User: How does a binder grip a site where greasy side chains lie among acidic ones? The target is a DUF5791 family protein, and the binder is a helical miniprotein.

Target sequence: MFHDQRHDVDGLSVDDLRAEYAQDLAAVVESHGVDAVVDATGLDRDAVERLADADLPEGLSLADAAAVLSLKDGVADPDTVVEIACDHLLLGMTTGVMDVDAVESDLAIELDAKEVQQKIERRAPMSFDEYVHIQHVIASRQR

Starting binder: SLRELLEAFYEEVDGSEERREFFMRQIKDRGDADRFLRFLARVADEEDVEELRRVYEETGDAEAFADLALEIMRKEVER

Predicted structure:
């Protein structure tokens, strides 16, 4: 799952973290084949082809990334993957002593504190890029 | 794994007055408390999580919730 692979981001930039996730998703696509991933996830074929090249499509949702990851043996269903990813963010905020205002203050992307709260609560969809940025902020505080 | 996440959280929060107090403030928000209950439901005994839910619903006491939640987590860490 996403949290198991990237909970310690010692010295990684946001771009490095994004690239590591992109490689993980590419490995799943390569092992299953583009056609099989399209059939299983319902994603656009062009998006799946970009994932195979470790190139994250702009606007890729966390839910769609979870759907691809869930094809890997031993990974939970997509909805559970998303829920655990958001729980990991919540738990990290506690251990890092960060409320949503602190997270917003450190984010390089444009999200206000209310948007951060809603996305972590799963009341609004989170893009994969948003997840990577939020996770990086939270994990950086805990180093 | 979820157990590793739970263990790390427990050790950091139980070992720090600042983090424990922040946790208590955080779970005063019902949405955060519900997400915590959902997380625990995946890793802890259903009976313990049901008891924690009842304490939260009956009292609204963040300190009682945090104490019991940390006790449940400690039990899981020690298994």

Reply: It has to cover nonpolar surface while leaving nearby charged and polar groups with partners or access to water. Here the target's Ile84, Leu90 and Leu91 share a mostly helical site with Thr94, Thr95 and the acids Glu83, Asp87 and Glu121. All the structures and outcomes discussed are computed, not measured. Mutations always refer to the binder, and each variant is built on and compared with the incumbent, the best design so far.

User: Rate p.Leu5Met/p.Gln26Asn: helps, hurts, or neutral?

Reply: It is predicted to hurt badly. In the starting binder, Leu5 on helix 1 rests against target His88 and Leu91, while Gln26 on helix 2 hydrogen-bonds to target Thr94. The variant cannot be placed reliably, so its contacts are unknown and neither mutation can be singled out.

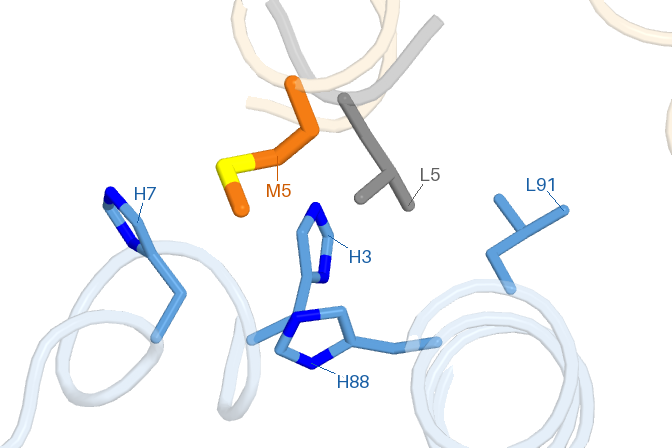
Binder p.Leu5Met is overlaid on the earlier pose, with the old side chain gray, the new one orange, and target residues including His88 and Leu91 blue. Here and below, any dashes link polar atoms that lie close in one sampled model; the description keeps to bonds found in a majority of the models.

User: What happens to binding with p.Phe22Met/p.Gln26Asn/p.Asp29His?

Reply: Predicted binding gets much weaker. Binder Phe22 covers target Thr94 and the Val97 to Asp99 loop, and binder Asp29 sits near the like-charged target Glu121. Any relief from removing that acid may be outweighed by losing the ring and shortening binder Gln26 in this setting, but there is no dependable pose to check.

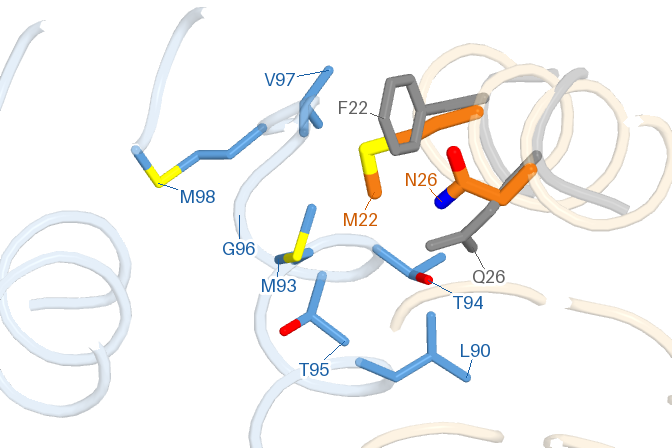
Binder p.Phe22Met/p.Gln26Asn is overlaid on the earlier pose beside target Thr94, Val97 and Met98.

User: True or false: p.Phe9Lys would cost the binder some binding.

Reply: True, the predicted loss is large. Phe9, on binder helix 1, lies against target Leu91, Thr94 and Thr95, and with lysine no clear binding mode emerges. This patch of methyl groups probably suits a nonpolar ring and offers a buried charge little compensation for shedding water.

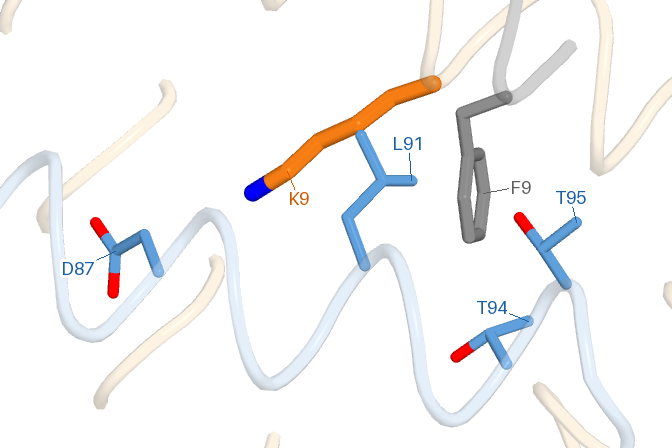
Binder p.Phe9Lys is shown with target Leu91, Thr94 and Thr95.

User: Report the expected outcome of p.Leu5Met/p.Asp29His/p.Phe36Tyr relative to the incumbent.

Reply: Binding is likely improved, and this variant becomes the incumbent. Binder Met5 keeps leucine's contacts with target His88 and Leu91 and also reaches target His3, Ile84 and Asp87. On binder helix 3, Tyr36 still covers target Leu90 and Leu91, adding a hydrogen bond to Thr94. Binder His29 only grazes the target but removes an acid near Glu121. Elsewhere, binder Asp32 gains a hydrogen bond to target Gln117, and binder Arg35 a salt bridge to target Asp87. Any of the three mutations could contribute.

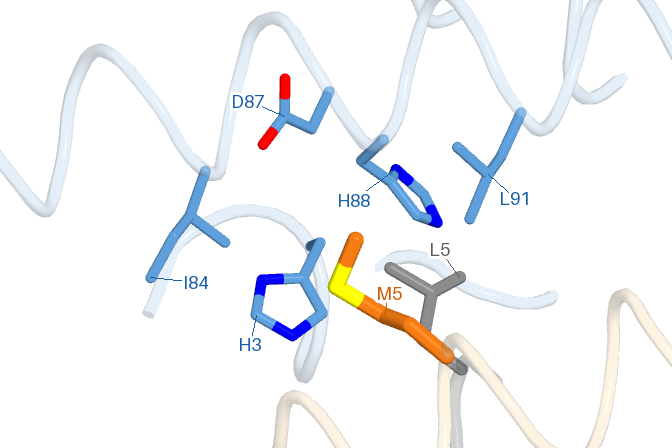
Binder p.Leu5Met is shown with target His3, Ile84, Asp87, His88 and Leu91.

User: Does p.Glu18Ile/p.Phe39Asn improve recognition of the target?

Reply: No, predicted recognition worsens sharply, leaving no trustworthy pose. In the incumbent, Glu18 touches target Val97 and Phe39 lies over target Asp87 and Leu91. A small amide plausibly cannot replace that ring's packing, although the isoleucine may also matter.

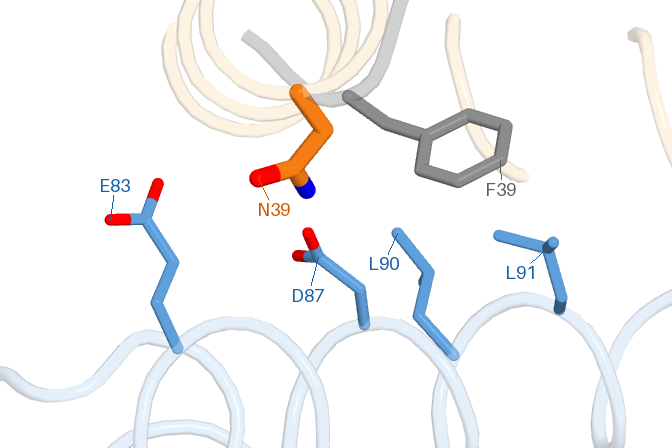
Binder p.Phe39Asn is overlaid on the earlier pose near target Asp87 and Leu91.

User: Does p.Ser1Pro/p.Leu2Tyr/p.Met5Leu help, hurt, or make no difference?

Reply: It hurts greatly in the prediction. Binder Ser1 has a backbone hydrogen bond with target Asp4, binder Leu2 meets target Ile84, and binder Met5 reaches farther than leucine does in the starting design. Changing all three may spoil the fit of the binder's amino end, but the variant's placement is too uncertain to tell.

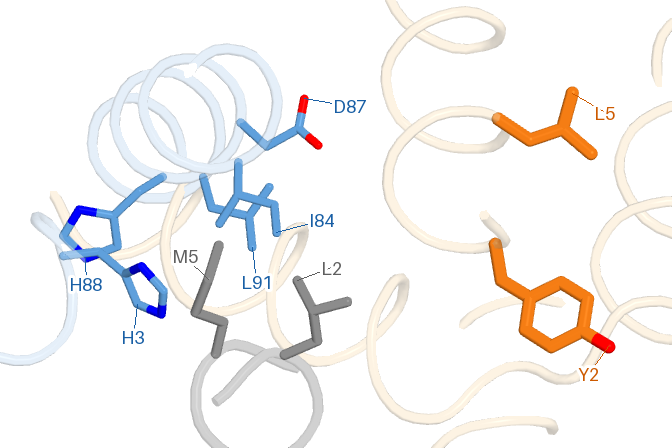
Binder p.Leu2Tyr/p.Met5Leu is overlaid on the earlier pose near target His3, Ile84 and His88.

User: What happens to binding if we go with p.Asp32Leu?

Reply: It is predicted to improve, giving a new incumbent. Asp32, on binder helix 3, touches target Leu90 and hydrogen-bonds to Gln117, but holds its negative charge near target Glu121. Leucine gives up that bond and nestles against both Leu90 and Glu121. Less repulsion and better nonpolar contact apparently outweigh a hydrogen bond.

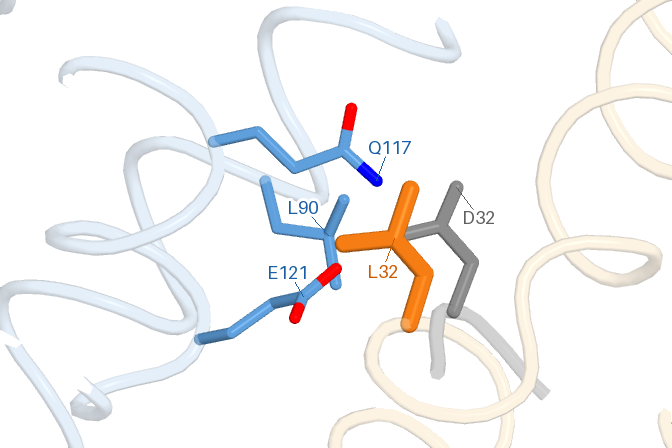
Binder p.Asp32Leu is shown with target Leu90, Gln117 and Glu121.

User: True or false: p.Phe9Tyr/p.Glu12Pro/p.Phe39Leu would weaken binding.

Reply: True, a severe loss is expected, with no settled pose. Binder Phe9 and Phe39 both contact target Leu91, and binder Glu12 leans on target Thr95. A buried hydroxyl, a proline disrupting helix 1 or a missing ring could each be responsible.

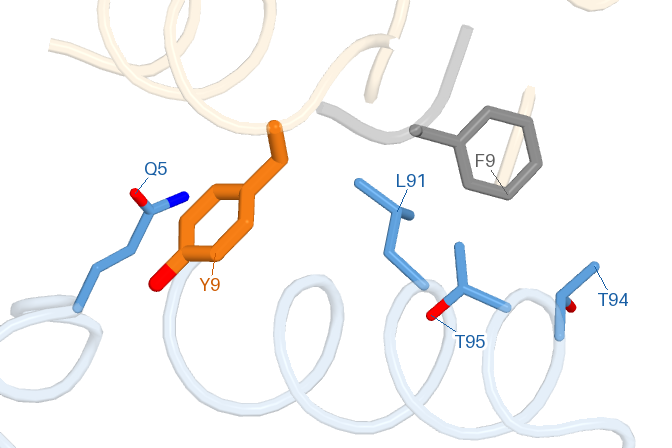
Binder p.Phe9Tyr is overlaid on the earlier pose beside target Leu91, Thr94 and Thr95.

User: What is the expected outcome of p.Leu32Tyr against the incumbent?

Reply: Binding is likely comparable, so leucine stays. Binder Tyr32 keeps the contacts with target Leu90 and Glu121 and adds Gln117 without evident benefit. This suggests that the position accepts uncharged packing side chains of different shapes.

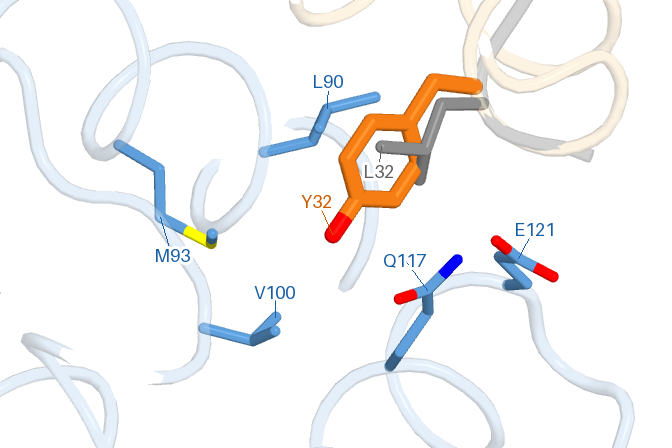
Binder p.Leu32Tyr is shown with target Leu90, Gln117 and Glu121.

User: Does p.Phe22His/p.Gln26Met/p.Phe39Tyr confer better recognition?

Reply: No, modelled recognition is about the same, and the incumbent stands. Binder His22 preserves phenylalanine's contacts and adds a hydrogen bond to the target's Met98 backbone. Binder Gln26 only brushes the target in the incumbent, whereas Met26 settles against target Met93. Binder Tyr39 keeps a ring on target Asp87 and Leu91. Binder Met5 loses target Ile84, perhaps offsetting the gains.

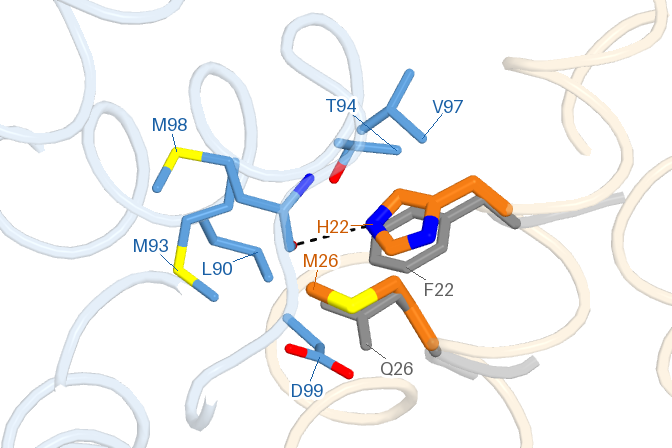
Binder p.Phe22His/p.Gln26Met is shown with target Met93, Thr94 and Met98.

User: Rate p.Phe9Tyr/p.Arg19Glu: helpful, harmful, or neutral?

Reply: Very harmful, by prediction. Binder Phe9 and Arg19 both touch target Thr95, with the arginine hydrogen-bonding to its backbone. Glutamate's side chain cannot donate such a bond, and tyrosine adds polarity near target Leu91. Without a credible pose, both explanations remain open.

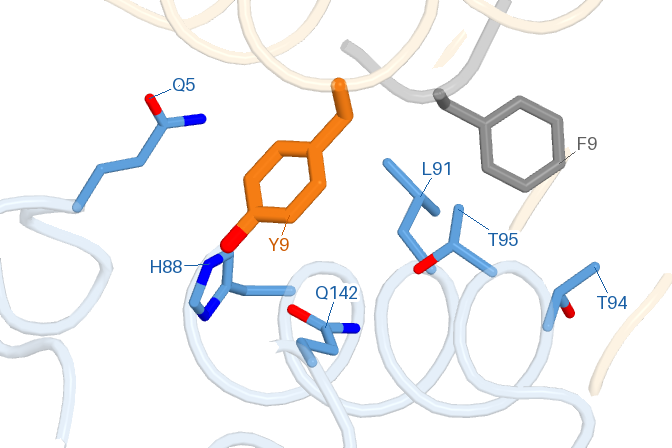
Binder p.Phe9Tyr is overlaid on the earlier pose near target His88, Leu91 and Thr95.

User: What becomes of binding with p.Phe9Glu/p.Phe23Tyr?

Reply: Computed binding gets far weaker, and no reliable arrangement appears. Both binder phenylalanines touch target Thr94 in the incumbent. Together with the lysine result, this suggests that position 9 tolerates neither charge, though the effect of binder Tyr23 is not isolated.

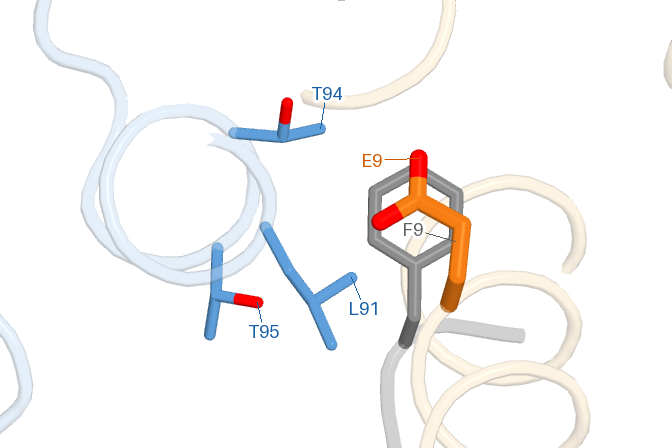
Binder p.Phe9Glu is shown with target Leu91, Thr94 and Thr95.

User: True or false: p.His29Arg/p.Leu32Tyr/p.Tyr36Phe would sacrifice some binding.

Reply: False, predicted binding holds about level, and the incumbent remains. Binder position 36 loses target Leu90 and its hydrogen bond to Thr94, but binder Tyr32 touches Leu90 and now bonds to Thr94 itself. One tyrosine may be standing in for the other. Binder Arg29, like histidine, hardly reaches target Gln117.

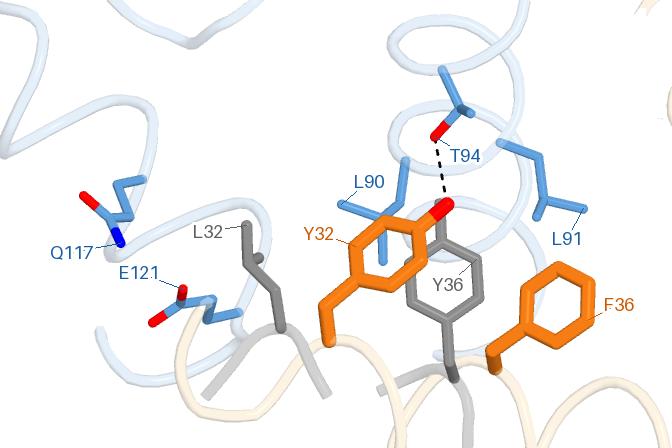
Binder p.Leu32Tyr/p.Tyr36Phe is shown with target Leu90, Leu91 and Thr94.

User: Give the expected outcome of p.Leu2Phe/p.Glu12Asn relative to the incumbent.

Reply: Binding is likely impaired. Binder Phe2 keeps target Ile84 and adds Thr80, while binder Asn12 still touches target Thr95. However, binder Met5 trades target Ile84 for Asp87, and binder Leu32 loses target Leu90. The pair may gain contact locally at the expense of nonpolar packing elsewhere.

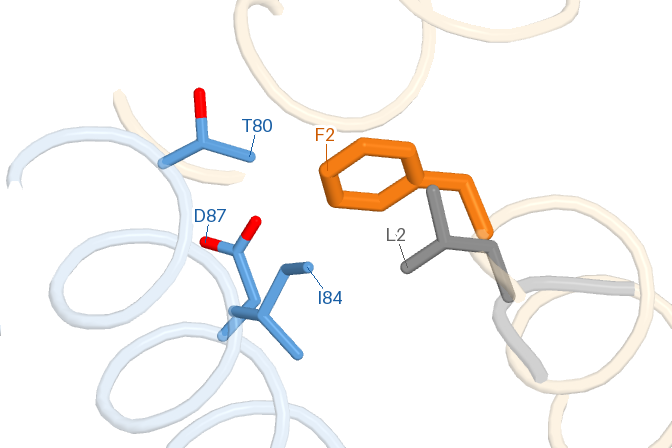
Binder p.Leu2Phe is shown with target Thr80, Ile84 and Asp87.

User: Is the target better recognized with p.Phe39Arg/p.Arg42Asn?

Reply: No, predicted recognition worsens. Binder Arg39 forms salt bridges with target Glu83 and Asp87 but abandons the ring's contact with Leu91. Binder Asn42 makes no lasting contact, where arginine pairs with target Glu83. The new charge pairs seem insufficient to repay those losses.

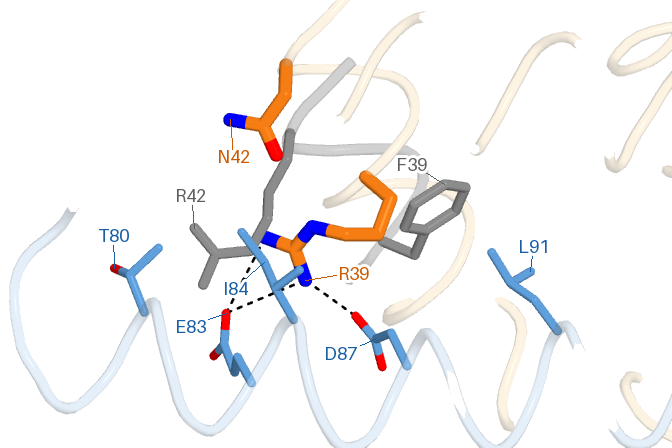
Binder p.Phe39Arg/p.Arg42Asn is shown with target Glu83, Asp87 and Leu91.

User: Rate p.Val13Tyr: helps, hurts, or neutral?

Reply: It is predicted to hurt severely. Val13, on binder helix 1, only skims target Thr94 and Thr95, and tyrosine finds no steady partner on the target. Binder Leu32 loses target Leu90, but the contacts do not explain so large a drop.

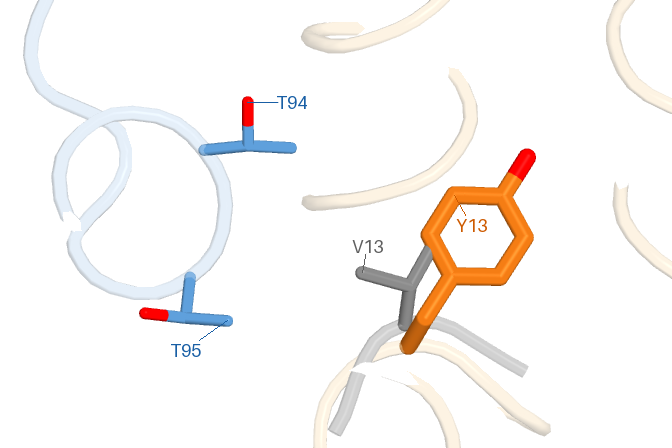
Binder p.Val13Tyr is shown with target Thr94 and Thr95.

User: What happens to binding with p.Arg35Trp?

Reply: Modelled binding gets weaker. Arg35, on binder helix 3, forms salt bridges with target Glu83 and Asp87 and extends to Glu121 and Arg122. Tryptophan hydrogen-bonds to Asp87 and keeps target Leu90, but loses the rest. Its bulky ring may fit poorly among these charged residues.

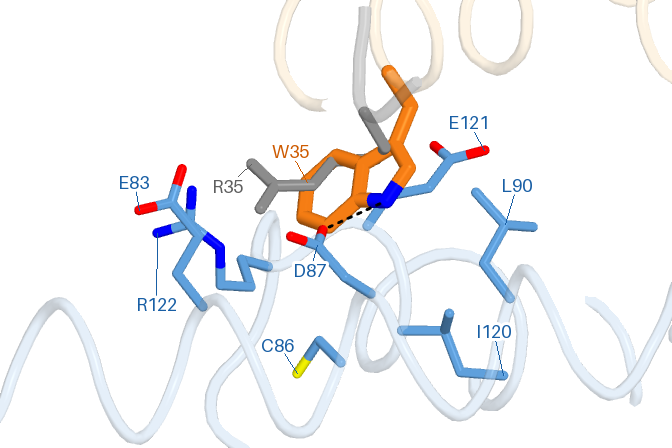
Binder p.Arg35Trp is shown with target Glu83, Asp87 and Leu90.

User: True or false: p.Phe22Met/p.Gln26Asn would cost some binding.

Reply: False, it gains predicted binding and becomes the incumbent. Binder Met22 stays on the target's Val97 to Asp99 loop but releases Thr94. Binder Asn26 turns glutamine's glancing contacts into hydrogen bonds with target Thr94 and the Met98 backbone, and binder Arg25 gains a salt bridge to target Asp99.

The same pair, together with p.Asp29His, fares far worse on the starting design. Its value therefore seems to depend on one or more of binder Met5, Leu32 and Tyr36.

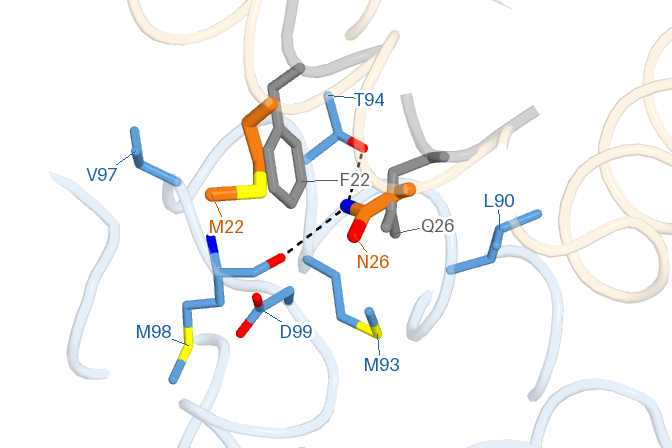
Binder p.Phe22Met/p.Gln26Asn is shown with target Thr94, Met98 and Asp99.

User: Report the expected outcome of p.Arg35Pro against the incumbent.

Reply: Binding is likely comparable, so arginine stays. Proline gives up the salt bridges to target Glu83 and Asp87 and rests on Leu90 and Glu121. Binder Arg30 picks up target Val100, Asp101 and Gln117, while binder Met22 and Arg25 lose target Asp99. This rearrangement may compensate, although proline usually strains a helix. Lost salt bridges alone thus seem unlikely to explain the tryptophan result.

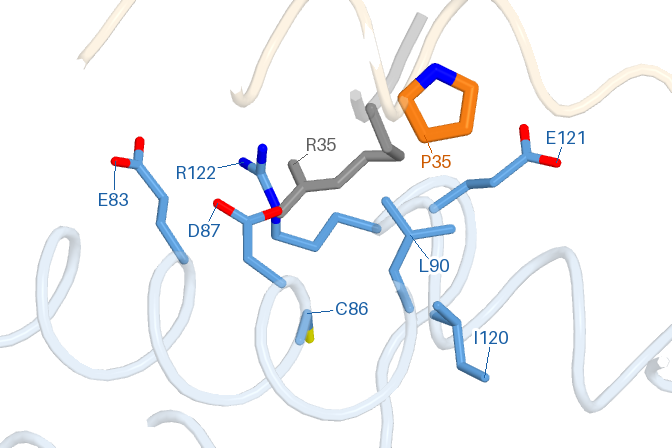
Binder p.Arg35Pro is shown with target Asp87, Leu90 and Glu121.

User: Which design comes out best overall?

Reply: It is the one carrying p.Leu5Met/p.Phe22Met/p.Gln26Asn/p.Asp29His/p.Asp32Leu/p.Phe36Tyr. It is predicted to bind far better than the starting design, with a confidently modelled interface.

Final binder: SLREMLEAFYEEVDGSEERREMFMRNIKHRGLADRYLRFLARVADEEDVEELRRVYEETGDAEAFADLALEIMRKEVER

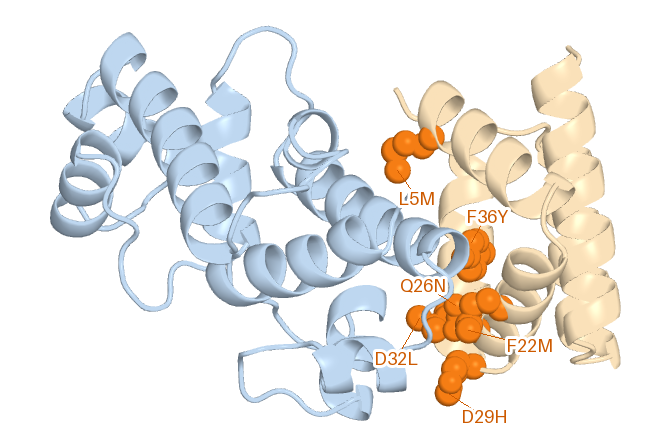
The final complex is shown with the target pale blue, the binder pale orange, and side chains that differ from the start as orange spheres.

User: So what does this target want from a binder?

Reply: The predictions favor nonpolar cover over target Ile84, Leu90 and Leu91, supplied by binder Leu2, Met5, Phe9, Leu32, Tyr36 and Phe39. Single mutations support phenylalanine at position 9 and an uncharged leucine or tyrosine at 32. Position 39 appears to prefer an aromatic ring, though that evidence comes from combined mutations.

Around this core, they favor hydrogen bonds to target Thr94 and the Met98 backbone, with binder Tyr36 serving the first and Asn26 both, while binder Met22 covers the adjoining loop. Binder Arg19 bonds to the target's Thr95 backbone, and binder arginines 25, 35, 38 and 42 meet the target's acids, although Arg35 is replaceable.

They disfavor charge at binder position 9, an acid at 32 beside target Glu121, tyrosine at 13 and tryptophan at 35. Trading contact with target Leu91 for salt bridges also looks unpromising. Mutations are best judged in context, since those that fail on one design can improve predicted binding on another.